The target is an RNA-binding protein from Thermoprotei.

Target sequence: MDKKIHDQGTSTRELIKRKRAQSRCDVNIGKKGVTEQVLNEIKRRLELEKVVKVRILKSALQVTGMDRRSLAEYVARQLNARLVEVRGRTFILAKYEGERDENIKYENKSKVVRFSEEGG

Starting minibinder sequence: VSERIKRLIYTALRLLEEADRENNSEDEDLLIDEAKAIFRLILRIALESGSEDAIRIAARAAHEYLVPYLDDDDDEELFELIEELYRRYVQ

A model of the two together, with the target as the first chain:
Amino acid sequence: MDKKIHDQGTSTRELIKRKRAQSRCDVNIGKKGVTEQVLNEIKRRLELEKVVKVRILKSALQVTGMDRRSLAEYVARQLNARLVEVRGRTFILAKYEGERDENIKYENKSKVVRFSEEGG
Amino acid sequence: VSERIKRLIYTALRLLEEADRENNSEDEDLLIDEAKAIFRLILRIALESGSEDAIRIAARAAHEYLVPYLDDDDDEELFELIEELYRRYVQ
């Protein structure tokens, strides 16, 4: 059902789906907070892989005093990257690729509703 | 068993939704810790039952909804259990 997405290997939408399904994150933000080093690593992966999954360790929230949504938004702004979703203490960033639907930001349905719809 | 597990899953998911709305990091962490404890109970009940259906339901829910809240350093044991059950029974 891929309409209007040119075959260039893997589309950004498919890459996001793969990252959403990926259990391990690509980069952790830890007790040193949002450092230049961690930002550079995330940027490097965005350039190479177009989509990056980041984990916010509990210690990062403690040392920065930020909540996870604010931290994810901050990182996205610093890297001029699209914040695709925040789920728990993880978030997914993507490179901008022109005009994209920006409605995917946070979980769009309650967890309770999603679970009930999955038959379970 | 599967219905008991589903009721517990809903309880844990409501805690995670509340955690998502919490602005205070200590309160958020407490809600997440409570959800973790409930999922540990869910997994234990499922595994003790021997029901593949119960294990599948528990593992799918933990993989989809709890794993994003786990910390590599603090929760590695739980993470690996969830992912092993997910691979074995769901995938």
């Amino acid at each position: 059902m891929d309409k209007k997405i040119h075959d260039q290997g893997t589309s950004t939408r498919e890459l996001i789906k793969r990252k959403r399904a990926q259990s391990r994150c690509d980069v952790n933000i830890g007790k040193k907070g949002v450092t230049e080093q961690v930002l550079n690593e995330i940027k490097r992966r965005l350039e190479l892989e177009k989509v990056v999954k980041v984990r916010i360790l509990k210690s990062a929230l403690q040392v920065t005093g930020m909540d996870r949504r604010s931290l994810a938004e901050y990182v996205a702004r610093q890297l001029n990257a699209r914040l695709v979703e925040v789920r728990g203490r993880t978030f997914i960033l993507a490179k901008y690729e022109g005009e994209r639907d920006e409605n995917i930001k946070y979980e769009n349905k309650s967890k309770v509703v999603r679970f009930s719809e999955e038959g379970g | 068993v599967s219905e008991r597990i589903k009721r517990l899953i809903y309880t844990a998911l409501r805690l995670l939704e509340e955690a998502d709305r919490e602005n205070n990091s200590e309160d958020e962490d407490l809600l997440i810790d409570e959800a973790k404890a409930i999922f540990r109970l869910i997994l234990r009940i499922a595994l003790e039952s021997g029901s593949e259906d119960a294990i599948r339901i528990a593992a799918r829910a933990a993989h989809e909804y709890l794993v994003p809240y786990l910390d590599d350093d603090d929760d590695e044991e739980l993470f690996e259990l969830i992912e092993e059950l997910y691979r074995r029974y769901v995938q």

All structures and binding changes described here come from a model's predictions for each variant, not from measurement.

The mutation E28Q makes predicted binding much weaker. In the starting design, E28 on the binder's second helix forms a salt bridge with target R68, and with glutamine there the model finds no reliable binding arrangement. Glutamine is similar in size but neutral, which suggests that the charge matters. The starting sequence remains the working design.

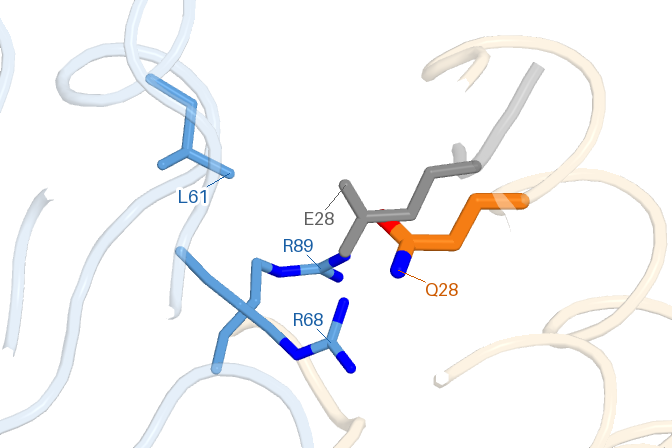
E28Q is shown near target L61, R68 and R89, with the old side chain in gray, the new one in orange and target residues in blue. These views use one predicted model apiece and draw its polar contacts as dashes; only those that persist from model to model count as bonds in the text.

D74S is predicted to be very harmful and is not kept. D74, in the loop after the binder's third helix, pairs with target K58, whereas the serine variant cannot be placed with confidence. Removing a negative charge beside this basic surface may be responsible.

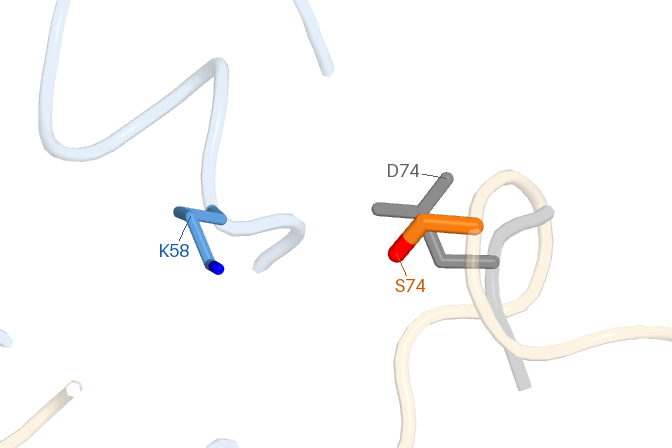
D74S is shown with target K58.

With N23H/A61Y/Y69I/L70T, predicted binding is far weaker. In the working design, binder N23 grazes target R69, A61 rests against target F115, Y69 lies on target G88 and K111 and hydrogen-bonds to the latter, and the L70 backbone bonds to target R55. The variant has no dependable pose, and the loss cannot be assigned to any one mutation.

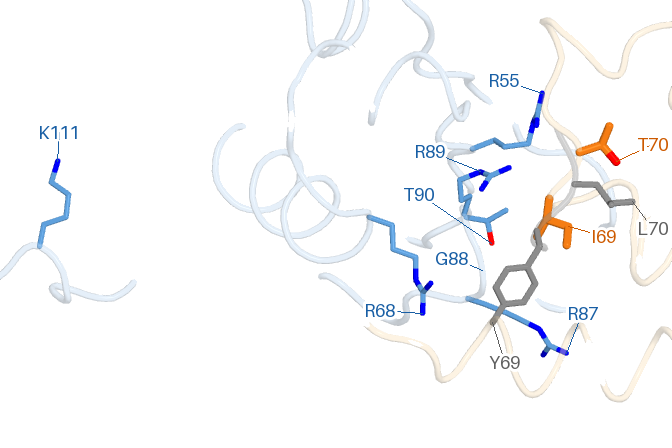
Y69I and L70T are shown near target R55, G88 and K111.

D20Q also greatly weakens predicted binding. D20, on the binder's first helix, forms salt bridges with target R68 and K111 and backbone hydrogen bonds with target R68 and R69. Glutamine would relieve a nearby like charge, target E107, yet the complex becomes uncertain. The aspartate's attractions apparently outweigh that repulsion.

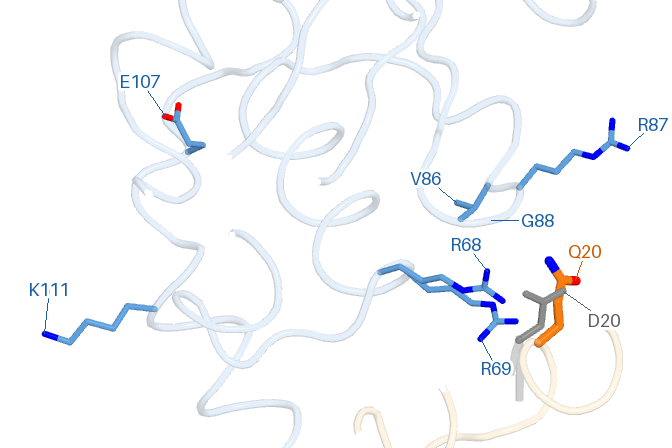
D20Q is shown with target R68, R69, E107 and K111.

Predicted binding is weaker with F79Q. The phenylalanine on the binder's fourth helix lies against target S23 and R24, while glutamine only brushes target R55. The salt bridge from binder E76 to target R24 also disappears, as do two like-charge approaches elsewhere. A nonpolar side chain probably suits this spot, where it can cover the hydrocarbon part of the arginine.

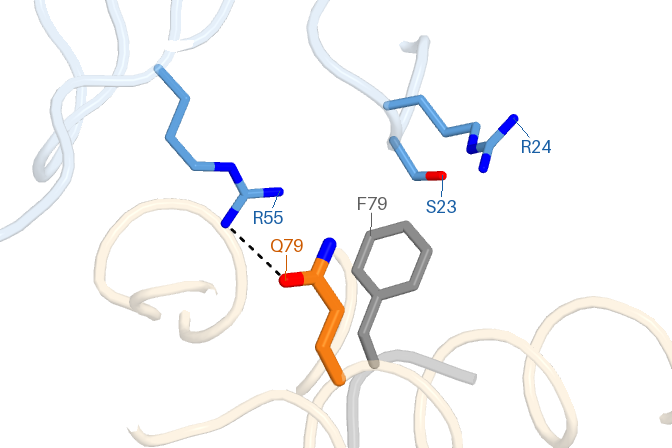
F79Q is shown with target S23, R24 and R55.

The combination Y10D/L16M/E17K/Y69V is predicted to be strongly harmful. Binder Y10, L16 and E17 hold the first helix against the target's C-terminal tail, between S110 and S116, and binder Y69 touches the same stretch at K111. No convincing complex emerges for the variant. Removing two aromatic rings and reversing a charge could each contribute, but their effects are not separated.

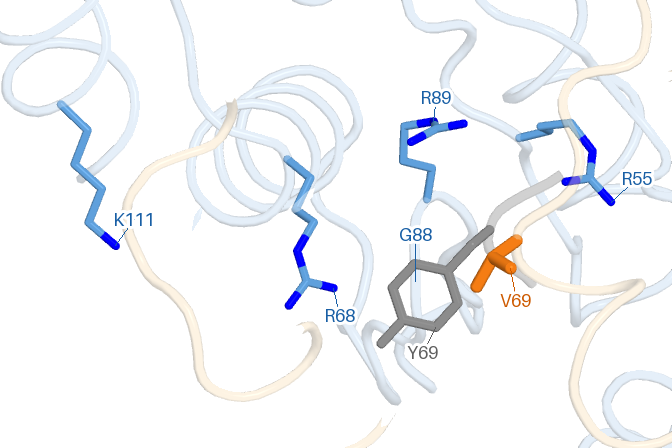
Y69V is shown near target R68, G88 and K111.

L13F weakens predicted binding. Leucine on the binder's first helix nestles against target K111, V112 and F115, but phenylalanine keeps no stable contact. The binder shifts, and its K6, I9 and Y10 lose contacts with the target's tail. The larger, stiffer ring seems to fit poorly in the leucine's place.

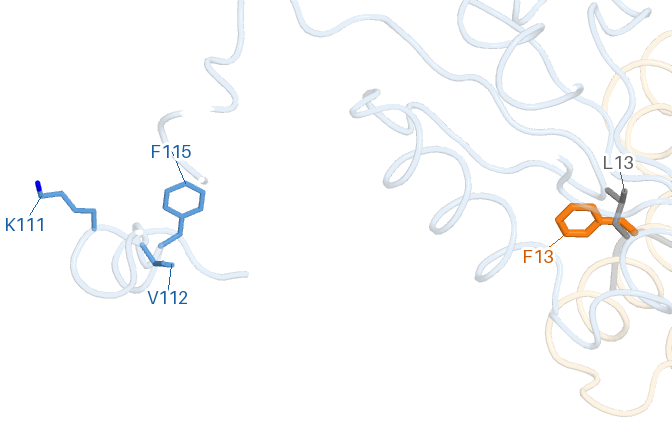
L13F is shown with target K111, V112 and F115.

D20V leaves predicted binding far weaker, and the model cannot settle on a complex. Valine has no charge to offer target R68 or K111, and its branched side chain is less than ideal in a helix. Since glutamine fares similarly, the missing charge is the simpler explanation.

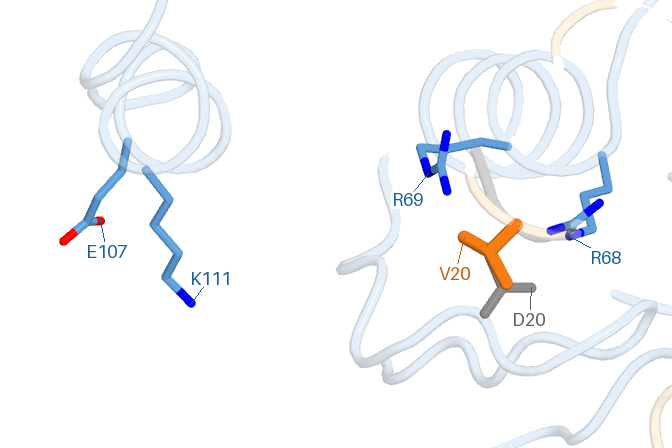
D20V is shown with target R68, R69, E107 and K111.

The conservative mutation I32V is predicted to be harmful. I32, on the binder's second helix, makes only glancing contact with target R89, yet the valine variant has no reliable placement. So slight a contact does not explain the result.

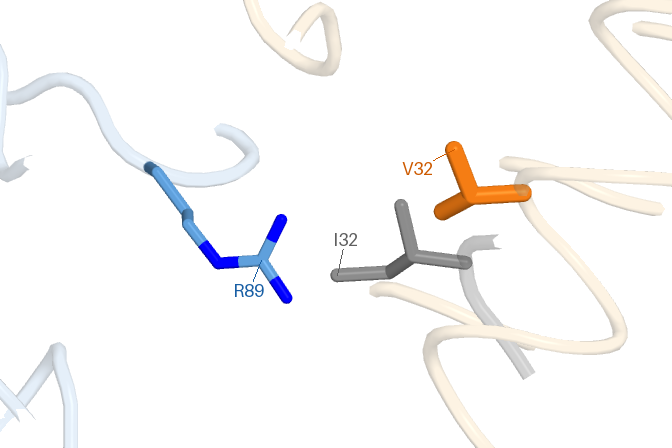
I32V is shown with target R89.

For D20F, predicted binding is again much weaker, with no trustworthy pose. An aromatic ring can stack on arginine, but here it evidently does not replace the aspartate's salt bridges to target R68 and K111. Polar, aliphatic and aromatic replacements thus all point toward a need for negative charge.

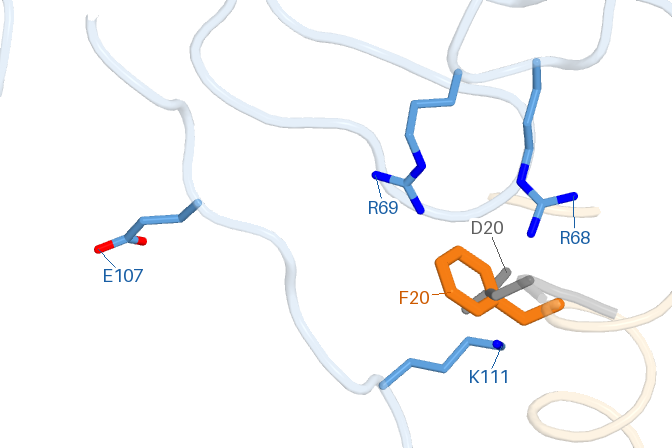
D20F is shown with target R68, R69, E107 and K111.

R21E/E64A/P68S/E76V sharply weakens predicted binding. Binder R21 has no lasting target contact, but E64 pairs with target R87 and R114, P68 sits on target R87 and shares a backbone hydrogen bond with target R89, and E76 pairs with target R24. The variant's placement is uncertain. Losing two acids and a rigid proline is a plausible cause, though none is tested alone. The working design is still the starting sequence.

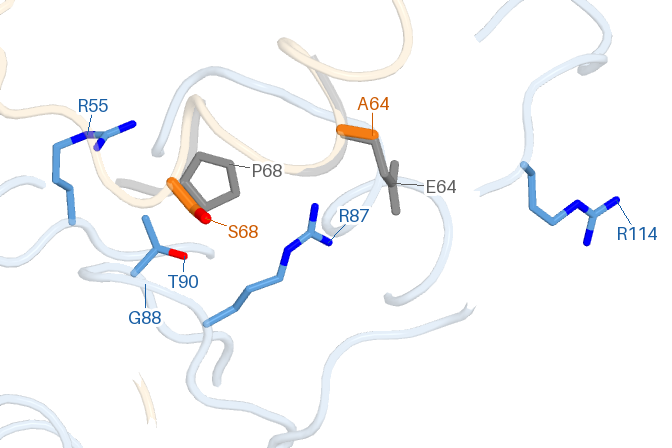
P68S and E64A are shown near target R87, G88 and R114.

Y69W makes predicted binding much stronger. At the end of the binder's third helix, tryptophan keeps the tyrosine's contact with target G88 but trades target K111 for R68. The broad indole ring probably suits both the exposed glycine backbone and the long arginine side chain. Elsewhere, binder D20 gains a salt bridge with target R69, E28 gains one with target R89, and H63 comes to rest on target S23. Binder K6 and Y10 lose contacts with the target's tail, suggesting that these are dispensable in the new arrangement. This variant becomes the working design.

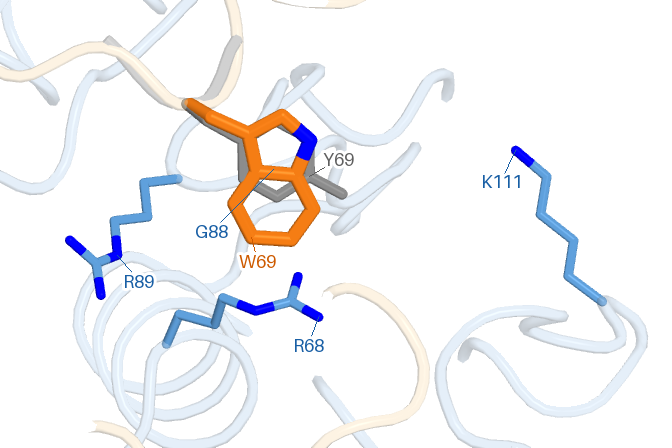
Y69W is shown with target R68, G88, R89 and K111.

On this background, A19L/D20N/E64P/L70M is predicted to be very harmful. Binder N20 only skims target R68 and R69, where aspartate formed salt bridges, and P64 loses the backbone hydrogen bond to target R87. L19 remains peripheral, and M70 keeps the backbone bond to target R55. Binder E76 regains its pairing with target R24, but the links from binder E28 to target R68 and from binder D72 to target N28 are lost. Neutralizing position 20 and putting proline in a helix are both likely contributors.

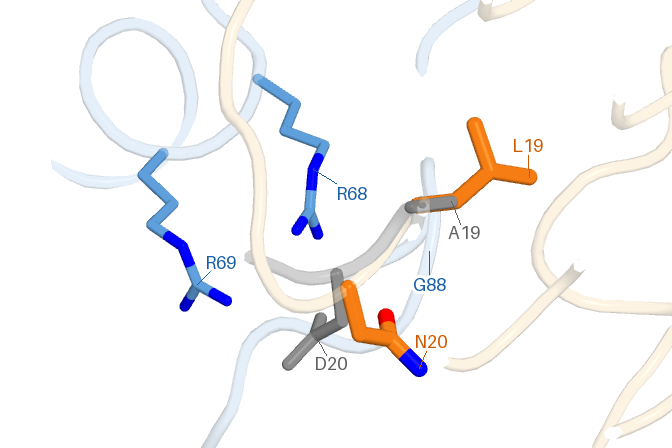
D20N and A19L are shown with target R68, R69 and G88.

With F79L, predicted binding is stronger. Leucine stays against target R24 while giving up the phenylalanine's contact with target S23, and the salt bridge between binder E76 and target R24 returns. Set beside F79Q, this suggests that the position favors a nonpolar group but needs no ring, and the smaller leucine may let the arginine reach the glutamate. F79L joins Y69W in the working design.

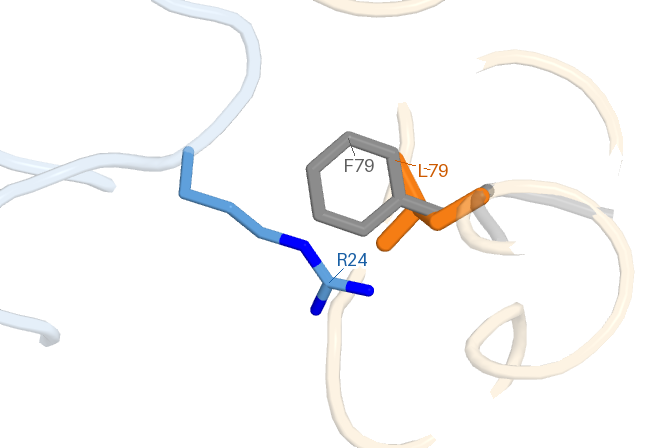
F79L is shown with target R24, with the previous binder laid onto the new pose.

Predicted binding is far weaker for E3D/L70V/D72G/E76R, which is discarded. Binder position 3 stays away from the target, and V70 preserves the backbone bond to target R55. Binder G72, however, loses the aspartate's salt bridge with target R55 and hydrogen bond with target N28. Binder R76 cannot pair with target R24, and L79 loses its hold on that residue too. The two lost acids are the likeliest cause, although neither is isolated.

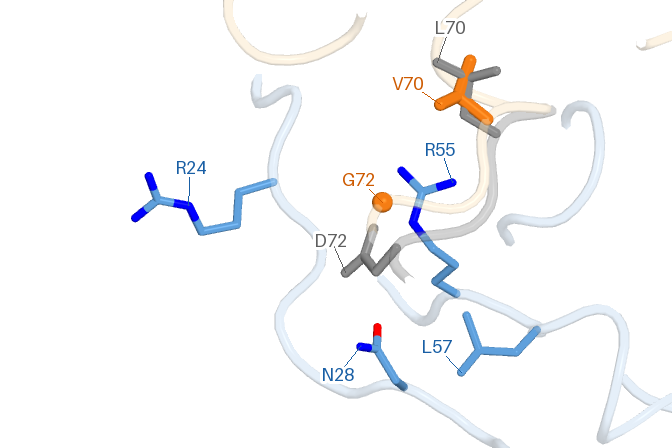
D72G and L70V are shown with target R24, N28, R55 and L57.

S25L/H63N/D72E/D74E is predicted to be helpful. Binder L25 lies against target L61, as serine did, but offers more nonpolar surface. Binder N63 keeps the histidine's hydrogen bonds to target S23 and the A21 backbone, and also rests against S23. The longer binder E72 retains the bonds to target N28 and R55, lies along R55 and adds a salt bridge with target R24. Binder E74 stays acidic but makes no persistent contact, where D74 had by now only grazed target K58. E72 shows the clearest gain in contacts, but credit belongs to the set, and all four mutations enter the working design.

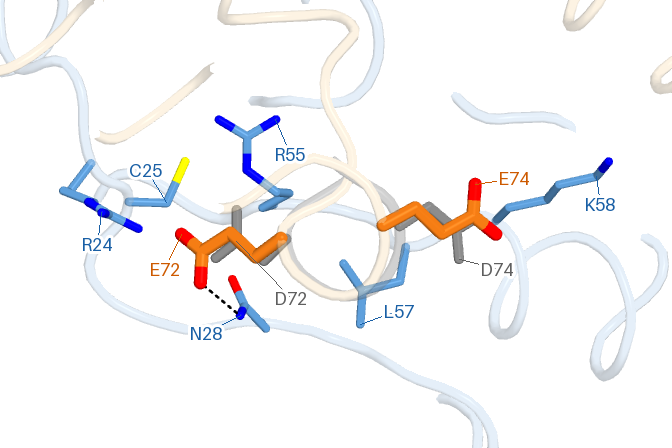
D72E and D74E are shown with target R24, N28, R55 and K58.

D20P/E28R/W69V/E72P greatly weakens predicted binding and yields no credible pose. It removes the three binder acids that pair with target R68 and R69, with R89, and with R24 and R55, along with the tryptophan that covers target G88. It also places a positive charge near arginines and a proline in the first helix. Any of these could be damaging, and none is carried forward.

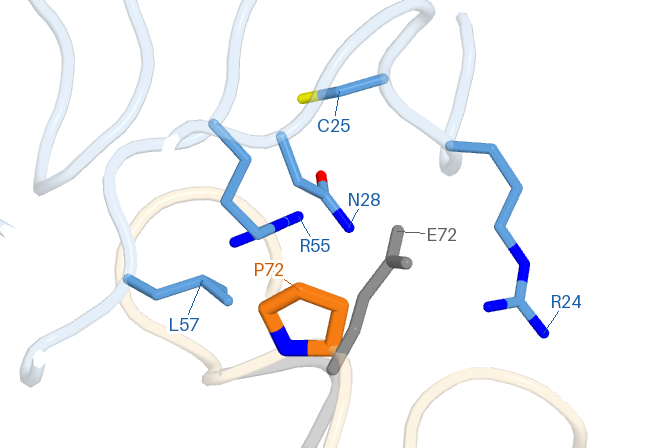
E72P is shown near target R24, N28 and R55, with the variant laid onto the earlier design's pose.

P68K is predicted to be harmful and is not retained. Lysine in the binder's third helix preserves the backbone hydrogen bond with target R89 and lies against target R87 and G88. However, it brings a positive charge close to R87, and binder E64 loses its backbone bond to that residue. Repulsion, perhaps with the loss of proline's rigidity, appears to outweigh the extra packing.

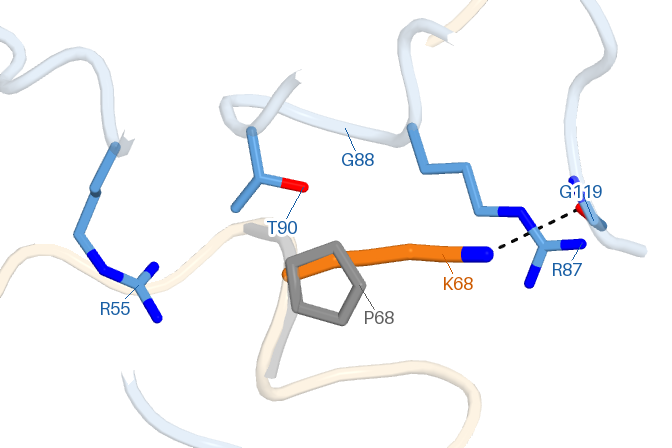
P68K is shown with target R55, R87 and G88.

The best design overall carries S25L/H63N/Y69W/D72E/D74E/F79L. Its interface is modelled with confidence, and its predicted binding is much stronger than that of the starting design.

Final sequence: VSERIKRLIYTALRLLEEADRENNLEDEDLLIDEAKAIFRLILRIALESGSEDAIRIAARAANEYLVPWLDEDEDEELLELIEELYRRYVQ

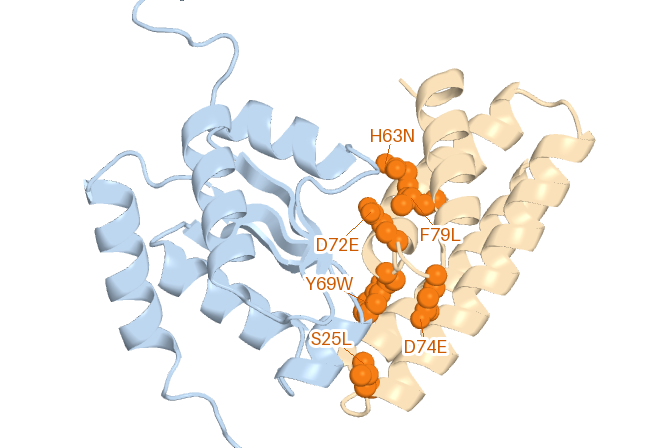
The final complex is shown with the target in pale blue, the binder in pale orange and the side chains that differ from the start as orange spheres.

The predictions favor a binder that meets this target's basic surface with well-placed acids. Binder D20 pairs with target R68 and R69, E28 with R89, D29 with K58 and R89, E72 with R24 and R55, and E76 and E83 with R24. Single mutations support the need for charge at binder positions 20 and 28. An acid also seems preferable at 74, although it makes no steady contact in the final model.

Among these charges, the predictions favor tryptophan at binder position 69, against target R68 and G88, and leucine at 79, against target R24. Proline at 68 rests on target R87 and helps form a run of backbone hydrogen bonds from binder 64 to 71, reaching target R55, K58, R87 and R89. Binder L25 against target L61 and N63 beside target S23 fit well, though neither is tested alone. The changes to avoid are neutralizing the interface acids, placing positive charge beside the target's arginines and putting a polar side chain at 79. On the starting design, enlarging L13 or trimming I32 is also predicted to weaken binding.